The target was a NIPSNAP domain-containing protein from Caldilineaceae: MYINRRTFSTRIGRGEDAVSILKTGAKRLGWKPIYRILTSHFGTFGEVQLELEFETLADYEQFWADFDAAPETAGIMAQWLETVQEGGTNELWEVA

The starting binder was a nanobody (VHH): EVQLQASGGGLVQAGGSLRLSCAASRSIFMFLRMGWYRQAPGKQRELVASINMFGRTEYPDSVKGRFAISRDNAENTVYLQMNSLKPEDTAVYYCNTRLAKGLQFWGQGTQVTVSS

The site combined a helical surface, running from target Y60 to L81, with the loop around V84 to G88 and the strand residues R6, F8, T89 and N90. The nanobody's CDR1 lay mainly against the loop and strands. In CDR2, M53 and F54 packed against target W64, and R56 formed a salt bridge with target E61. CDR3 covered the target from T73 to L81, while its R98 paired with target D68. Numbering is sequential along each chain, with no antibody scheme applied.

All structures and binding effects described here were computed, not measured in a laboratory. Each design was made by changing the incumbent, the best binder up to that point.

The first design combined R26S and L32T, which our model estimated to diminish binding. In the starting CDR1, R26 had hydrogen-bonded to the backbone of target V84, despite lying near the positive charge of target R11, and binder L32 had rested against target D68. The variant could not be placed reliably, so it is only an inference that the shorter side chains gave up useful contact. The starting nanobody stayed.

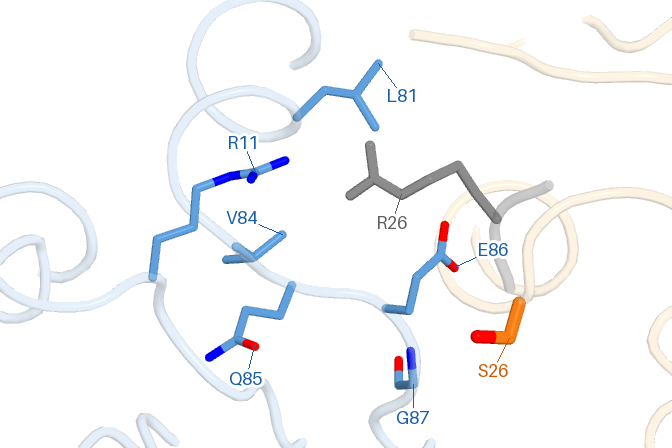
R26S near target R11, V84 and E86, with the variant laid onto the earlier pose, the old side chain gray, the new one orange and target residues blue. The close-ups each come from a single predicted structure, whose polar contacts are dashed; a bond that most other predictions lack is treated as absent in the text.

The second design brought S27V, F29S, L32F and G102N, and its predicted binding outlook was positive. Binder V27 reached target E86 as well as G87, and F32 spread from target D68 onto W64 and A65. In exchange, binder S29 only grazed the strand and loop surface where phenylalanine had packed, while position 102 remained marginal to target A74. An aromatic ring beside the target's tryptophan was a plausible source of the gain, but no change was isolated. All four were carried forward.

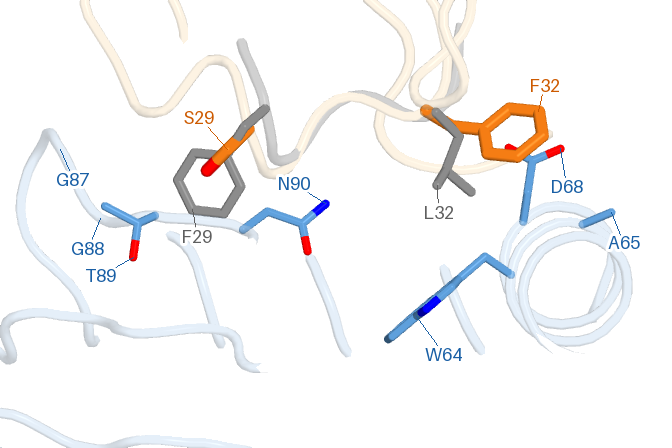
F29S and L32F with target W64, A65, D68 and G87 to N90.

Carrying F54L and L99I, the third design was predicted to bind far less well than the incumbent. Binder F54 had packed against target Y60, E61 and W64, and binder L99 against target L81. Both changes preserved hydrophobicity, but one removed a flat ring and the other moved a branch toward the backbone. Shape may therefore have mattered, although there was no dependable structure to check.

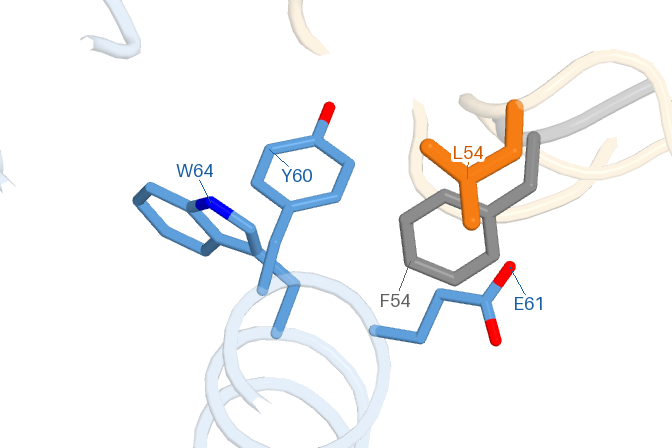
F54L beside target Y60, E61 and W64.

With F32Y and A100Y, the fourth design's computed affinity fell far below the incumbent's. Binder F32 had lain across target W64, A65 and D68, and the small A100 of CDR3 against target T73. The new binding geometry was uncertain. Burying a hydroxyl at the first position or crowding the helix at the second could each have been costly.

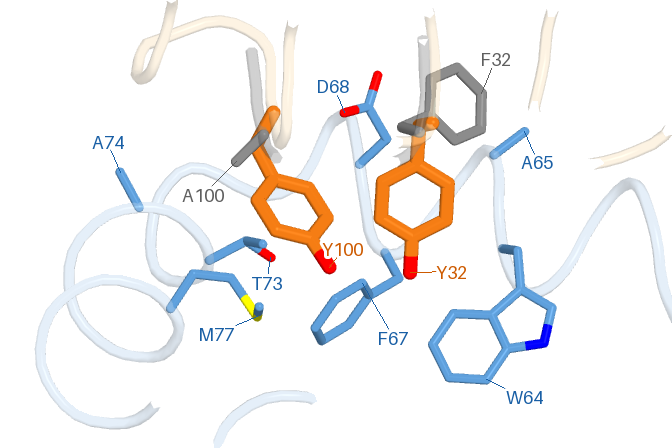
A100Y and F32Y among target W64, D68, T73 and M77.

The fifth design's changes, R26Y and M30N, were predicted to be strongly favorable for binding. Binder R26 had bonded to the backbone of target L81 and V84 and leaned on E86, but sat near the like-charged R11. The tyrosine instead packed against target W80, L81 and V84 and hydrogen-bonded to W80. Binder M30 had made only glancing contacts, whereas N30 hydrogen-bonded to target R6 and N90 and packed against R6.

Their neighbors settled in too, with binder V27 meeting target G88 and T89 and binder S29 gaining a backbone hydrogen bond to target N90. Relief of charge repulsion and a better polar fit probably both contributed. This became the incumbent.

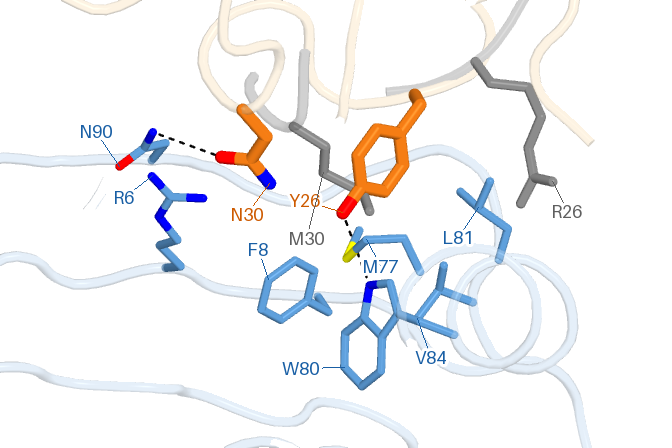
R26Y and M30N with target R6, W80, L81, V84 and N90.

For the sixth design, Y26R with N30S, the model estimated weaker binding. The arginine recovered its backbone bonds but left target W80 and returned to the vicinity of R11. The serine seemed too short to reproduce the asparagine's bonds to target R6 and N90. Binder V27 also came off target G88 and T89, and framework V2 off target L81; new packing of binder S29 against target T89 apparently did not compensate.

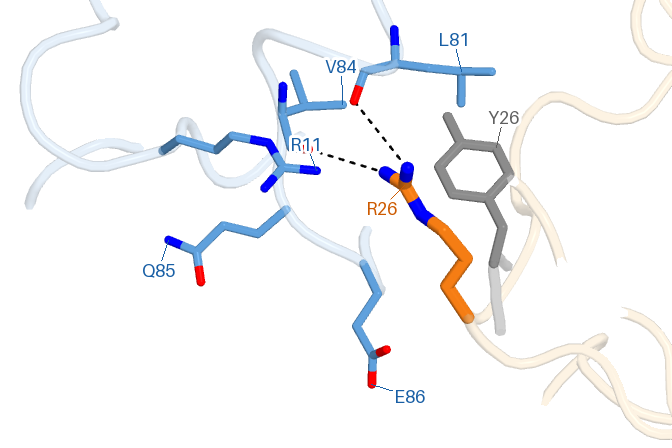
Y26R near target R11, L81, V84 and E86, with the old binder laid onto the new pose.

The seventh design paired F54Y with N102D, and its computed outlook was strongly negative. Binder Y54 kept target Y60 and E61 and added a hydrogen bond to the E61 backbone, but lost W64. Across the interface, binder Y26 no longer packed against target W80 and V84. Since binder D102 merely brushed target A74, as before, the added hydroxyl shifting the fit seemed the likelier cause, though it was not tested alone.

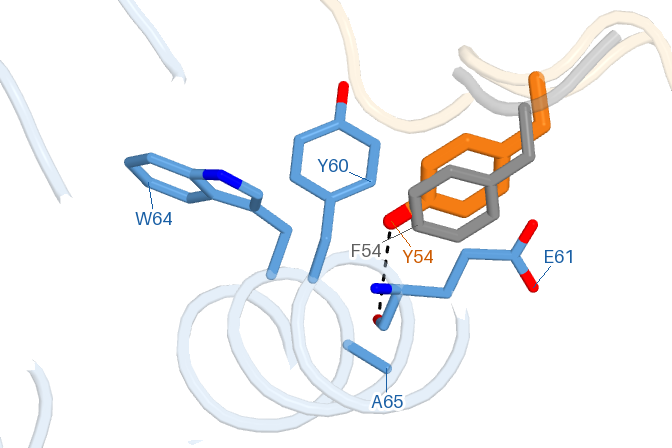
F54Y with target Y60, E61, W64 and A65.

Bearing K101F and F105L in CDR3, the eighth design was severely impaired in predicted binding. Binder K101 had made backbone hydrogen bonds with target D68 and also bonded to the backbone of A69, while binder F105 had covered target L81. A phenylalanine side chain cannot donate hydrogen bonds as lysine does, and leucine offers less surface than a ring. Without a trustworthy pose, either explanation remained conjecture.

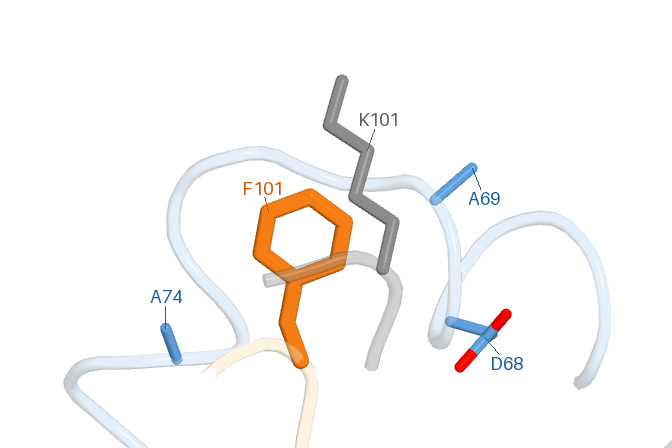
K101F beside target D68, A69 and A74.

The ninth design, F54R with R56I, had a modelled affinity far below the incumbent's. It put a charge where binder F54 had met the aromatic target residues Y60 and W64, and removed the arginine that paired with target E61. No convincing complex emerged, presumably because CDR2 had surrendered both its ring and its salt bridge.

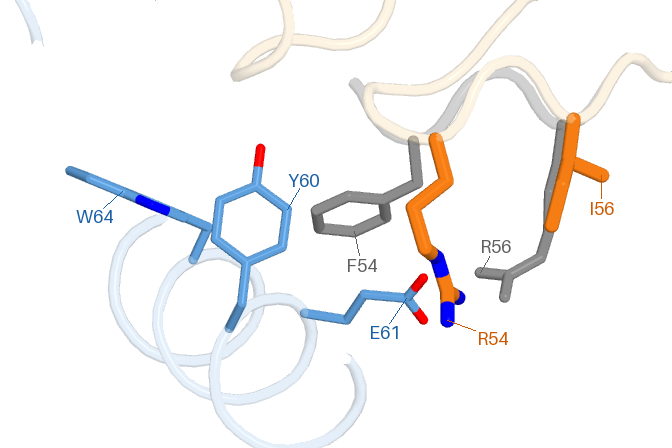
F54R and R56I near target Y60, E61 and W64, with the variant superimposed on the earlier pose.

In the tenth design, Y26F and M53A were predicted to be highly unfavorable. Binder position 26 kept its ring but lost the hydroxyl available for bonding to target W80, and alanine removed most of the side chain that had lain against target W64. The variant's placement was unresolved, and the two losses could not be separated.

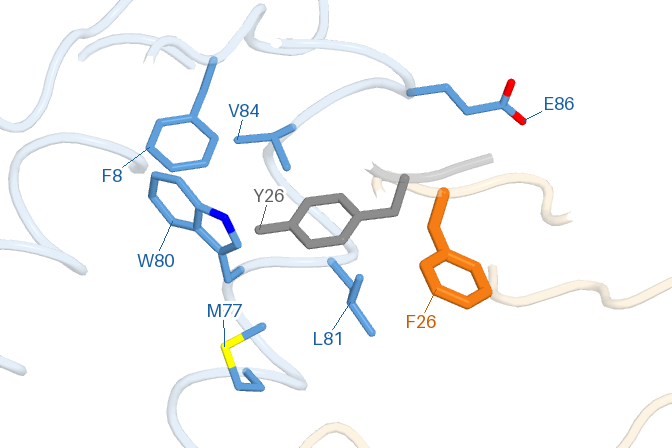
Y26F among target M77, W80, L81 and V84.

The eleventh design introduced M34S and N102E, which our model estimated to boost binding. Neither methionine nor serine at binder position 34 touched the target consistently, and E102 skimmed target A74 just as asparagine had. The contacts did not explain the gain. An effect on loop conformation or overall charge was possible, and both changes passed into the new incumbent.

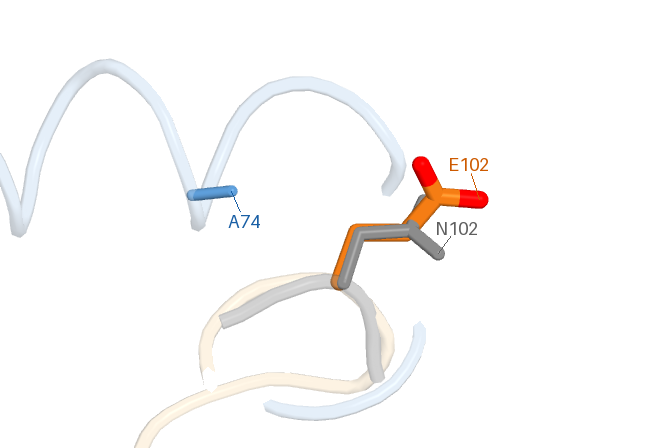
N102E beside target A74.

For the twelfth design, A100R with K101H, the predicted outlook was very poor. Binder A100 had sat against target T73, next to the backbone bonds between binder K101 and target D68. The model found no reliable arrangement for the variant. As with tyrosine earlier, a large residue at position 100 may have pushed CDR3 off the helix, though both tests included another change.

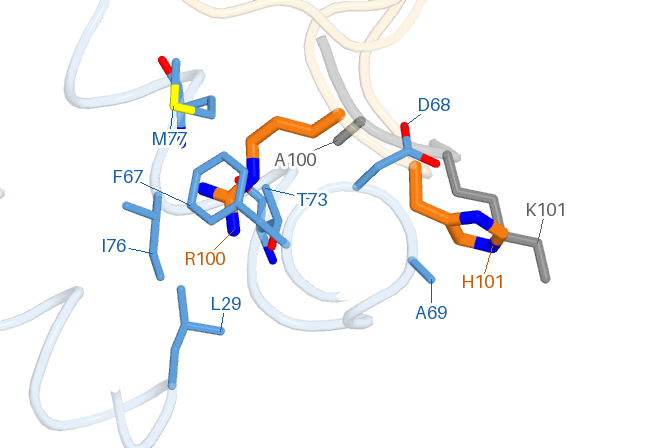
A100R and K101H near target F67, D68, A69 and T73, with the variant laid onto the earlier pose.

Carrying Y26R and K101A, the thirteenth design was expected to bind much more weakly than the incumbent. Arginine again traded the contact with target W80 for a position near R11, while binder V27 lost its packing and binder N30 its bond to target N90. Binder A101 preserved the backbone-to-backbone bond with target D68 but not the lysine's additional bond to that residue. The recurring disturbance of CDR1 suggested that position 26 helped seat the whole loop.

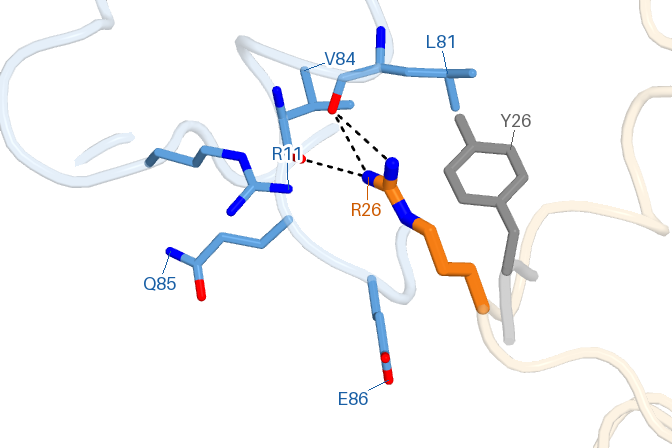
Y26R with target R11, L81, V84 and E86, the old binder superimposed on the new pose.

With V27S, N30M, F32L and K101R, the fourteenth design's computed affinity dropped steeply. Binder S27 touched target G87 instead of G88 and T89, L32 retained only target D68, and binder Y26 lost its hold on target W80 and V84. There was fresh packing, of binder M30 against target F8 and G88 to N90 and of binder R101 against target A69, but the hydrogen bond from position 30 was gone. The added surface was apparently no substitute for the earlier fit.

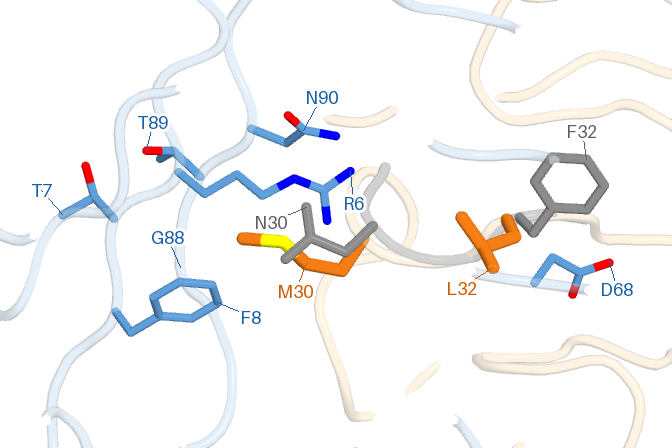
N30M and F32L with target F8, D68, G88, T89 and N90.

The fifteenth design's N30S and R56S were predicted to be unfavorable for binding. Binder S30 made only faint contact with target R6 and N90, losing the hydrogen bond to the latter, and binder S56 offered nothing in place of the salt bridge to target E61. Binder Y26 gained packing against target F8 and M77, but the loss of polar partners seemed to outweigh it.

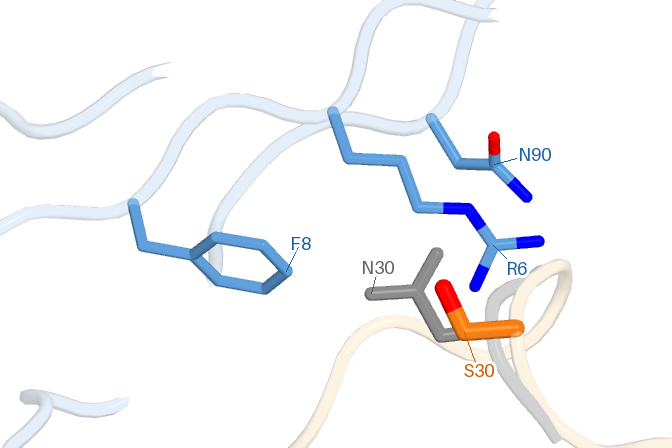
N30S beside target R6, F8 and N90.

The sixteenth design combined V27K and F54K, and the model estimated greatly diminished binding. Binder V27 had rested on target G88 and T89, and binder F54 on target Y60, E61 and W64. Lysine's charge is expensive to bury, which may have hurt at either site even with target E61 nearby, but the modelled complex was too uncertain to tell.

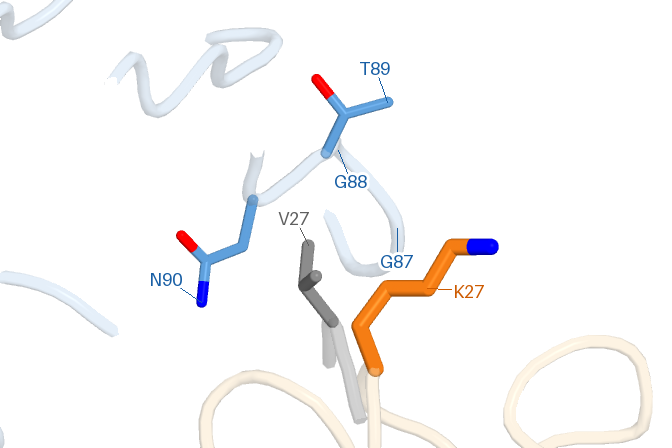
V27K with target G87, G88, T89 and N90.

The best design overall was the eleventh, predicted to bind far better than the starting nanobody and with a confidently modelled interface. It differed from the start by R26Y, S27V, F29S, M30N, L32F, M34S and G102E.

Its sequence was: EVQLQASGGGLVQAGGSLRLSCAASYVISNFFRSGWYRQAPGKQRELVASINMFGRTEYPDSVKGRFAISRDNAENTVYLQMNSLKPEDTAVYYCNTRLAKELQFWGQGTQVTVSS

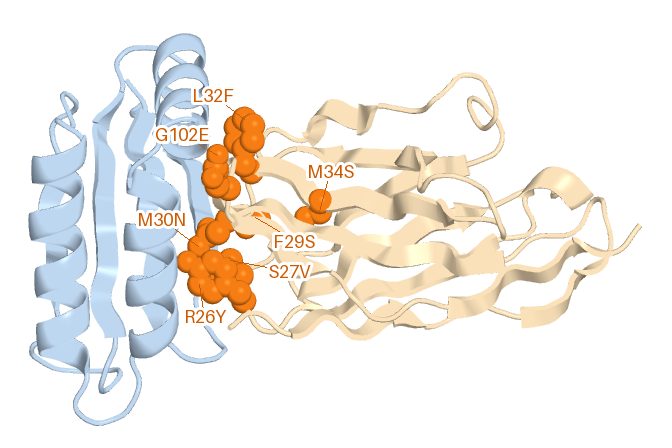
The final complex, with the target pale blue, the binder pale orange and side chains that differ from the start as orange spheres.

Taken together, the predictions favored aromatic residues beside the target's W64 and W80. Binder F32 and F54, assisted by M53, covered the first, while binder Y26 offered the second both a ring and a hydroxyl. Along the target's G88 to N90, they favored compact binder residues: valine at 27 for packing, serine at 29 with its backbone bond, and asparagine at 30 to reach target N90. The best design also kept binder R56 and R98 opposite target E61 and D68, the K101 backbone against that same aspartate, and a small A100. Its hydrophobic V2, L99, L103 and F105 covered the target helix around M77 and L81. Binder S34 and E102 were favored as a pair, for no evident structural reason.

The predictions argued against arginine at binder position 26 near target R11, serine or methionine at 30, bulk at 100, and every replacement tried for F54, even leucine and tyrosine. Because changes always came in groups, these preferences remained inferences, firmest where different combinations pointed the same way.